The target is an endonuclease/exonuclease/phosphatase domain-containing protein from Ditrysia.

Target sequence: MRRPGEGIEERNDYIMFHKGEHTGQKGVGFLIKSKLKKNIMGFEGVSDRIAVVHLKFPGYKKNWAIFQIYAPTEKAGKSEIEYFYESISEAIKPHYNNNIIIMGDFNAQVGERQTGEESSIGKFGHGKRSQNGQKLVEFMMENNLILMNSCFNKKTKSKWTWSSPGAKFKTKLTLL

Starting minibinder, 68 residues: DDSSSGKVLVRVSPDADEDERRFFPALARALARLLEEAARSGRPAETRLRYRRKNGSTIEISIAIYPV

Predicted structure:
Amino acid sequence: MRRPGEGIEERNDYIMFHKGEHTGQKGVGFLIKSKLKKNIMGFEGVSDRIAVVHLKFPGYKKNWAIFQIYAPTEKAGKSEIEYFYESISEAIKPHYNNNIIIMGDFNAQVGERQTGEESSIGKFGHGKRSQNGQKLVEFMMENNLILMNSCFNKKTKSKWTWSSPGAKFKTKLTLL
Amino acid sequence: DDSSSGKVLVRVSPDADEDERRFFPALARALARLLEEAARSGRPAETRLRYRRKNGSTIEISIAIYPV
């Protein structure tokens, strides 16, 4: 029997992977076109806040590990936030040599790049760093990850107040 | 007014070839732009990413992000 809040469902033209819809928490997951079914090497619901799908596409040497996450908010205790990042780091280990994307709501503000952070943060960051932001930066530097949002100019858009009502994001990928 | 929109972290494989080293960060950038757009608008955001490999073939990927 499949436990609540985790599953794989095929609907119409899509395959849905989900995790973490238990106890009122918004979950994480992926919605992937069914025609990409052969490219899915695996799926793992690491936790209620962390899911990963492993993809292999013709023409690329390494697999792709795409994580979708929903980090604890600033209200969470230090141990909950540390456990969240430790879980991702552990899930990365078997796939260290693959291409890695980690995406979602980190509930964190990274702000401007500080001295020594150039390997992980580009020059287009702005604002103040939050406590979760500092944890995120430490995590990125420990895992050789780059914050892509900080690597391009956003001047065609005004700053907006962004509120996250705990929204989940689903990524659709179609190879054409 | 400080955006806490969705974020994309990327690490290219240490063993990646030249095509992967160019394409995978471009994919991550496209995802980052889409996450920011979807979060700001509250609506789905979609784009197509086209990339020409060194062997002359072309990869086109359709990407959509759905806020829930």

Every structure and binding outcome here is computed, and none has been measured.

The first mutant carries Glu60→Val, and its predicted binding strength seems level with the template, meaning the best design so far. In the binder's third strand, either residue makes a backbone hydrogen bond with target Leu176 and rests against it. Backbone pairing needs no particular side chain, which may be why the charge is dispensable. The template keeps Glu60.

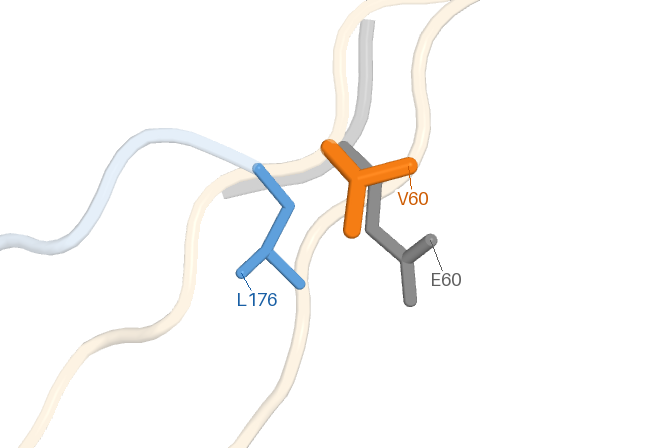
Glu60→Val beside target Leu176, with the old side chain gray, the new one orange and the target's residues blue. Here and below, any dashes link polar atoms that lie close in one sampled model; the text goes by what most predictions agree on, which may be fewer bonds.

With Lys7→His, Ser13→Asp, Glu60→Val and Tyr66→Glu, the predicted effect on binding is strongly unfavorable. In the first strand, His7 retains most of the lysine's contacts, and Val60 behaves as before. In the following loop, Asp13 forms a salt bridge with target Lys62, while binder Asp15 loses its own. Glu66 gives up the tyrosine's third-strand backbone bond to target Lys170. Disturbed loop and strand contacts are plausible causes, though neither is isolated.

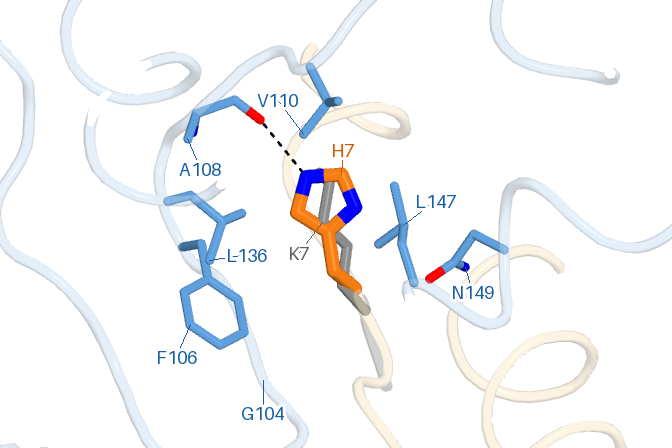
Lys7→His among target Gly104, Phe106, Ala108, Leu136 and Leu147.

The thing to know about Ser4→Asp, Leu9→Ile, Ser13→Asp and Phe24→Leu is that together they greatly weaken the modelled interaction. Asp4, near the binder's N-terminus, picks up target Gln109. Ile9, branching closer to the backbone than leucine, no longer reaches target Ile102 or Phe139 with its side chain, and in the helix the smaller Leu24 loses target Asn99 and Ile100. Asp13 again takes over the salt bridge from Asp15. Poorer hydrophobic filling probably contributes.

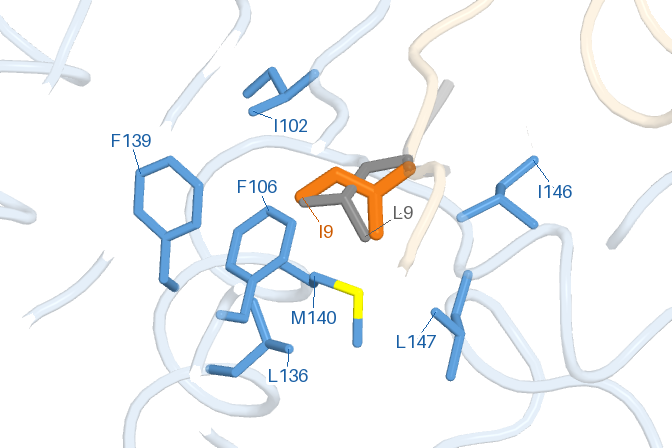
Leu9→Ile among target Ile102, Phe106, Leu136, Phe139 and Met140.

Against the template, the mutant with Gly6→Ala, Val12→Leu and Val68→Tyr ranks lower for predicted binding. The binder's pose shifts. Ala6 trades a backbone bond to target Asn149 for bonds to Phe106 and Ala108, while loop residue 12 stays peripheral. At the C-terminus, Val68 lies against target Lys168 and Lys170, but the tyrosine loses both, perhaps because its ring is too bulky there.

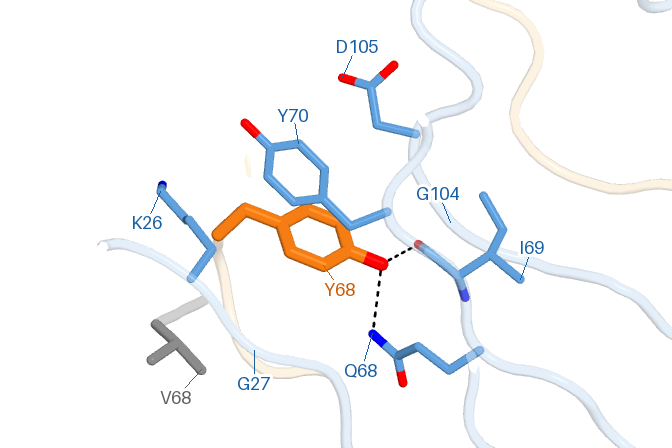
Val68→Tyr with target Lys26, Gly27 and Gln68, the old binder laid onto the new pose.

For Arg11→Gln, Phe24→Tyr and Ile65→Gln, binding strength is predicted to be far below the template's. From the first strand, Arg11 reaches the backbones of target Tyr96 and Asn143; the shorter glutamine bonds to Asn98 instead. Tyr24 gains hydrogen bonds to target Trp64 and Asn99 but stops leaning on Ile100 and Ile101. In the third strand, Gln65 lets go of target Phe169 and Thr171. The new polar bonds apparently do not repay what is lost.

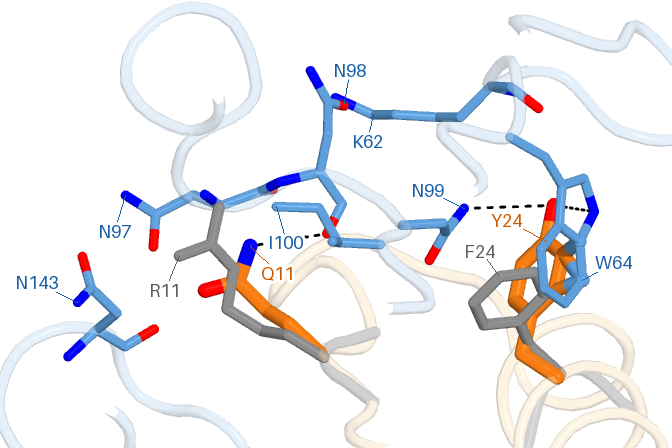
Arg11→Gln and Phe24→Tyr near target Trp64, Asn98, Asn99, Ile100 and Asn143.

Gly6→Val, on its own, has a favorable predicted effect on binding. Glycine offers only a backbone bond to target Asn149. Valine keeps that and adds a side chain against target Gly104 and Asp105, while neighboring binder Ser5 gains a hydrogen bond to Asp105. Valine also favors strand geometry, so it may both fill space and steady the start of the first strand. This mutant becomes the template.

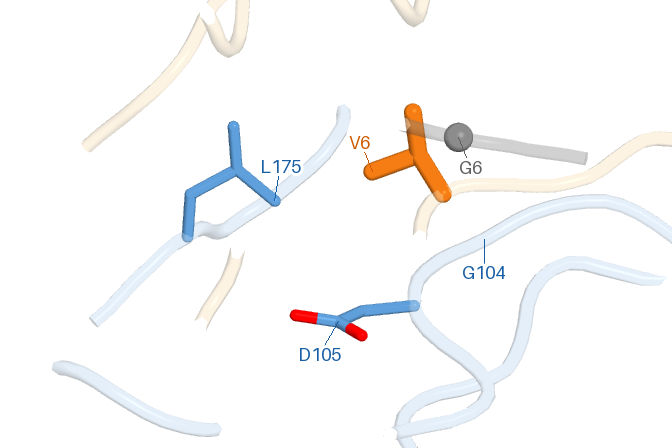
Gly6→Val beside target Gly104, Asp105 and Leu175.

Taken together, Ser5→Asn, Lys7→His and Arg33→Gln leave the modelled interaction about where it is. Asn5 exchanges a hydrogen bond to target Asp105 for bonds to Ala108 and Gln109. His7 has fewer neighbors than the lysine but holds target Phe106, Leu136 and Leu147, and in the helix Gln33 touches target Phe152 as the arginine does. These look like even trades, and the template stands.

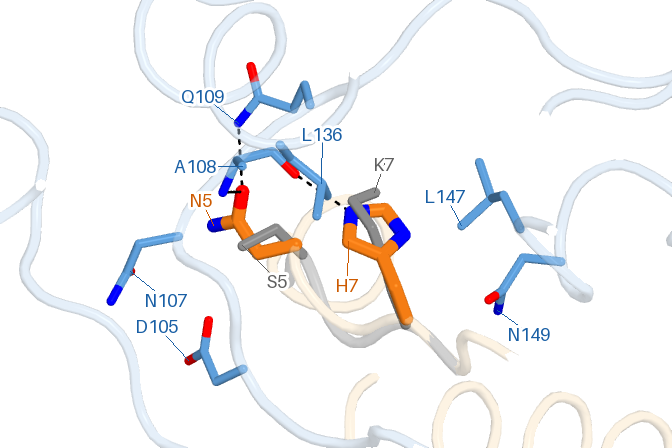
Lys7→His and Ser5→Asn near target Asp105, Ala108, Gln109, Leu136 and Leu147.

Compared with the template, the Leu31→Val, Ala39→Val, Ile59→Val and Ile61→Arg mutant ranks far lower for predicted binding. In the helix, Val31 keeps target Met103 but falls short of Ile101, and residue 39 has no consistent partner either way. In the third strand, Val59 withdraws from target Tyr60 and Arg61 loses Trp64. Shortening hydrophobic side chains and putting a charge near aromatic rings could both be costly.

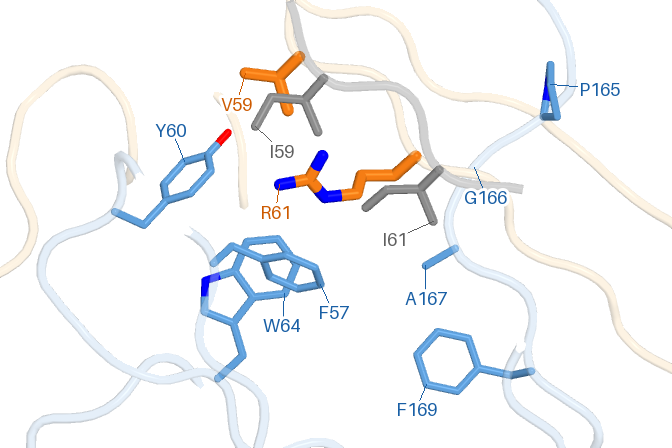
Ile61→Arg and Ile59→Val near target Phe57, Tyr60 and Trp64.

With Leu9→Asp, Arg29→His and Arg33→Ile, expected binding strength falls far below the template's. The mutant cannot be placed reliably on the target, so there are no new contacts to read. The two helix arginines had lain against target Phe152, and Leu9 in a hydrophobic pocket including target Ile102, Phe106, Leu136 and Met140. Burying a carboxylate there is the likeliest problem, although this mutant cannot prove it.

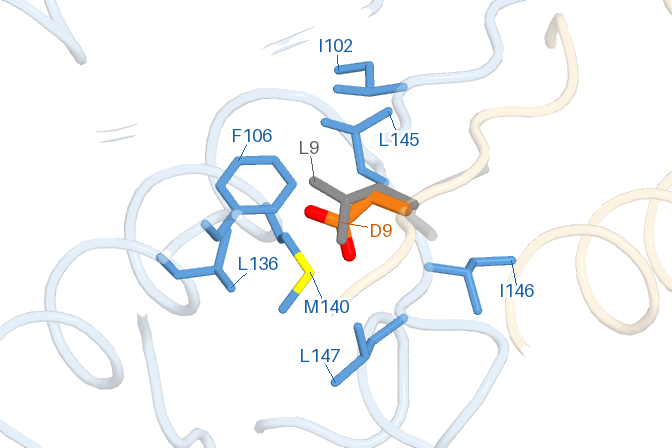
Leu9→Asp with target Ile102, Phe106, Leu136, Met140 and Leu147.

The combination of Lys7→His, Pro25→Phe and Ser62→Ala is favorable for predicted binding. His7 makes its familiar contacts. Pro25 only grazes target Met148, whereas phenylalanine settles against it, and removing a proline may also help the helix. In the third strand, Ser62 has no persistent contact in the template, but Ala62 pairs with the backbone of target Thr174 and touches Leu176. The credit cannot be divided, and all three changes enter the template.

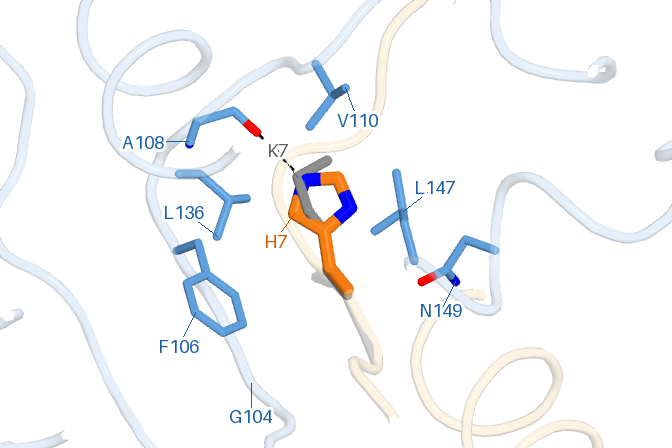
Lys7→His among target Phe106, Ala108, Val110, Leu136 and Leu147.

What matters about Val8→Phe, Arg40→Trp and Ile63→Val is that they jointly weaken the predicted interaction. Phe8 keeps its backbone bonds and adds target Ile101, Trp40 meets target Trp160 as the arginine does, and Val63 still touches target Leu173. Those contacts do not explain the decline. Binder Val6 and Leu9 each lose a contact, however, so the larger ring may be crowding the first strand.

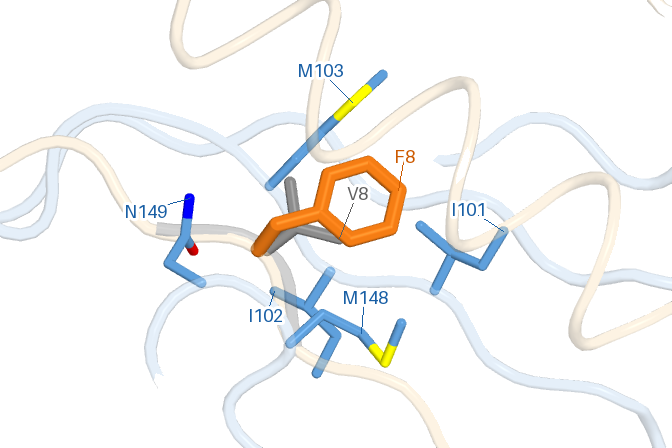
Val8→Phe among target Ile101, Met103, Met148 and Asn149.

Set beside the template, the Glu20→Arg, Phe25→Leu and Glu36→Arg mutant ranks much lower for modelled binding. All three sit in the helix. Arg20 abandons hydrogen bonds to target Lys61, Lys62 and Asn99 for one to Gly59, and Leu25 scarcely reaches target Met148. Arg36 loses the salt bridge to target Lys154 and the hydrogen bond to Asn149. Both charge reversals occur near target lysines, so repulsion is a reasonable inference.

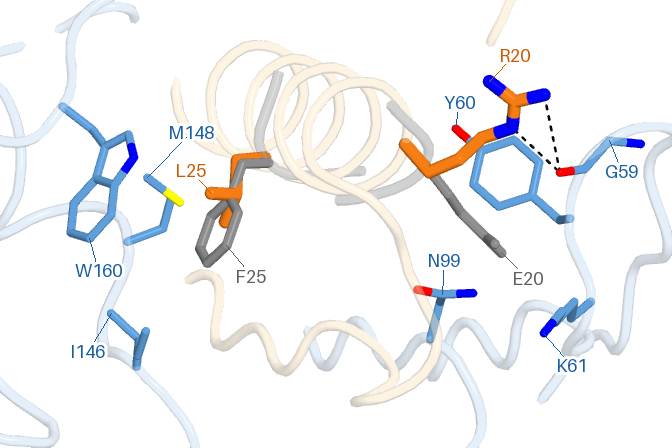
Glu20→Arg and Phe25→Leu near target Gly59, Tyr60, Lys61, Asn99 and Met148.

For Asp15→Ala, Glu20→Leu and Arg40→Ile, predicted binding strength is about the same as the template's. Ala15 loses the salt bridge to target Lys62, Leu20 keeps only target Tyr60, and Ile40 leaves target Trp160. These contacts seem dispensable, or are offset as binder Phe23 gains target Phe57. The earlier loss with Arg20 thus probably reflects the added positive charge or the accompanying changes more than the missing glutamate. Nothing is carried forward.

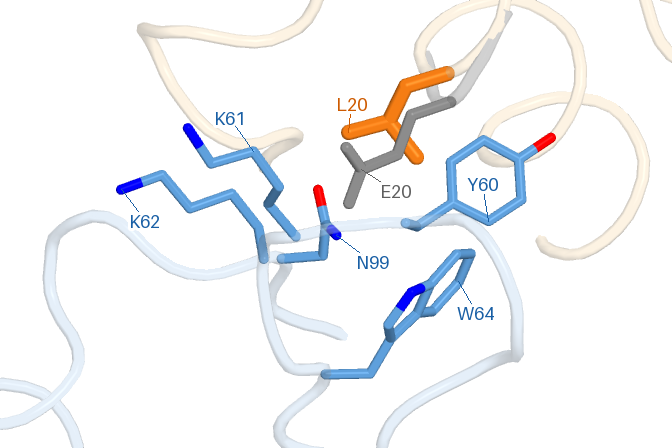
Glu20→Leu near target Tyr60, Lys61, Lys62 and Asn99.

For Val10→Ala, Val12→Pro, Glu60→Val and Ile61→Val, the computed effect on binding is favorable. Ala10 keeps its backbone bond to target Ile146, though its side chain no longer touches it. Val60 holds target Leu176, while Pro12 and Val61 only brush the target. The direct contacts explain little, but binder Pro14 gains target Asn97, and Phe23 and Leu27 gain Phe57. Proline may stiffen the loop while smaller side chains let the helix settle. All four changes join the template.

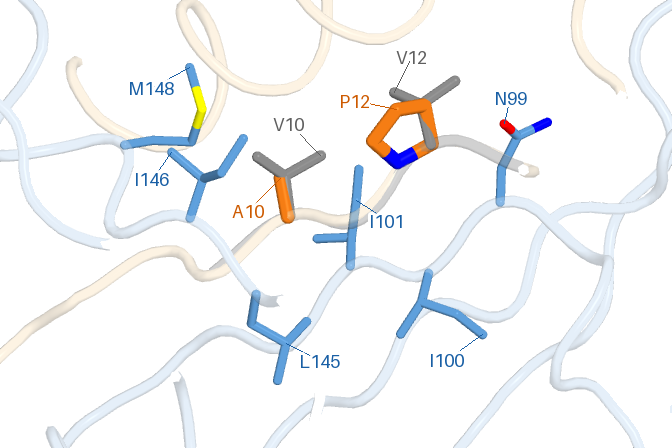
Val10→Ala and Val12→Pro near target Asn99, Ile100, Ile146 and Met148.

The point about Ser5→Lys, Asp15→Glu and Ala32→Ser is that they leave the predicted interaction essentially unchanged. Lys5 loses the hydrogen bond to target Asp105 but keeps its backbone bond with Phe106. Glu15 preserves the salt bridge to target Lys62, and in the helix Ser32 slips away from target Phe152. These positions appear tolerant, and the template stays.

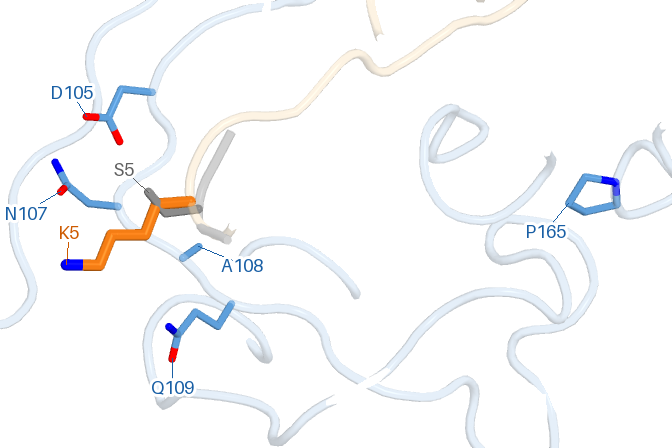
Ser5→Lys near target Asp105, Asn107, Ala108 and Gln109.

Relative to the template, the Ala10→Ser, Leu31→Lys, Glu36→Leu and Ala64→Gln mutant ranks far lower for predicted binding. Ser10 keeps the alanine's contacts. Lys31 loses target Met103 and brings a charge beside Ile101, Leu36 forfeits the salt bridge to target Lys154, and Gln64 loses the third strand's backbone bond to target Lys172. Any of these three could account for the drop, and the mutant is set aside.

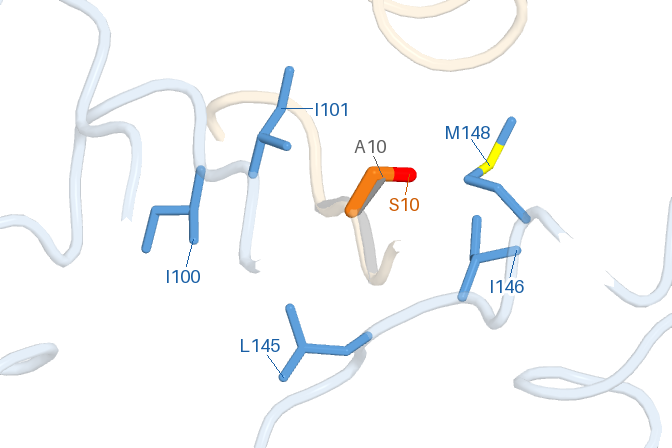
Ala10→Ser near target Ile101, Ile146 and Met148.

The best design overall carries Gly6→Val, Lys7→His, Val10→Ala, Val12→Pro, Pro25→Phe, Glu60→Val, Ile61→Val and Ser62→Ala. It is predicted to bind far better than the start, with a confidently modelled interface.

Final sequence: DDSSSVHVLARPSPDADEDERRFFFALARALARLLEEAARSGRPAETRLRYRRKNGSTIVVAIAIYPV

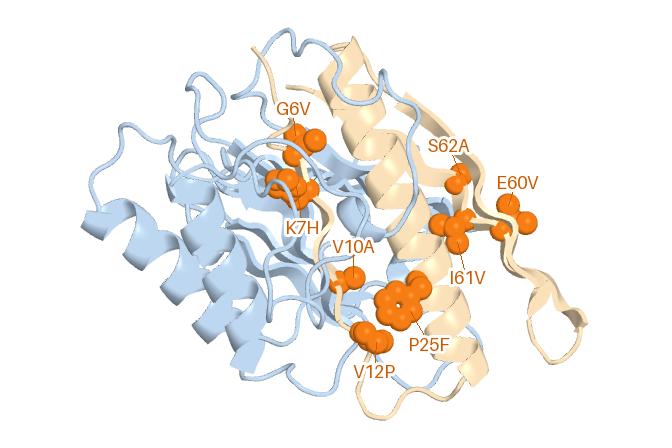
The final complex, with the target pale blue, the binder pale orange and side chains that differ from the start as orange spheres.

The predictions favor a binder that pairs two strands with the target and lays a hydrophobic helix face against it. The first strand bonds to target Ile100, Ile102 and Gly104 on one side and Ile146 and Met148 on the other. Along it, the favored binder residues are valine at 6, the only improvement isolated, histidine or lysine at 7, a compact side chain at 8, leucine in the pocket at 9, and arginine at 11 reaching target Tyr96 and Asn143. The third strand pairs with target Lys168, Lys170, Lys172, Thr174 and Leu176, favoring small residues at binder 62 and 64, isoleucine at 65, tyrosine at 66 and valine at 68.

In the helix, the predictions favor binder Phe24 against target Trp64 and Ile101, Phe25 against Met148, Leu31 against Ile101 and Met103, and Glu36 opposite Lys154. Binder positions 5, 15 and 60 look forgiving. They disfavor shorter or charged replacements at 9 and 31, aspartate at 13, bulky rings at 8 and 68, and arginine at 20, 36 or 61. Since these changes came in groups, each warning is an inference about predicted binding.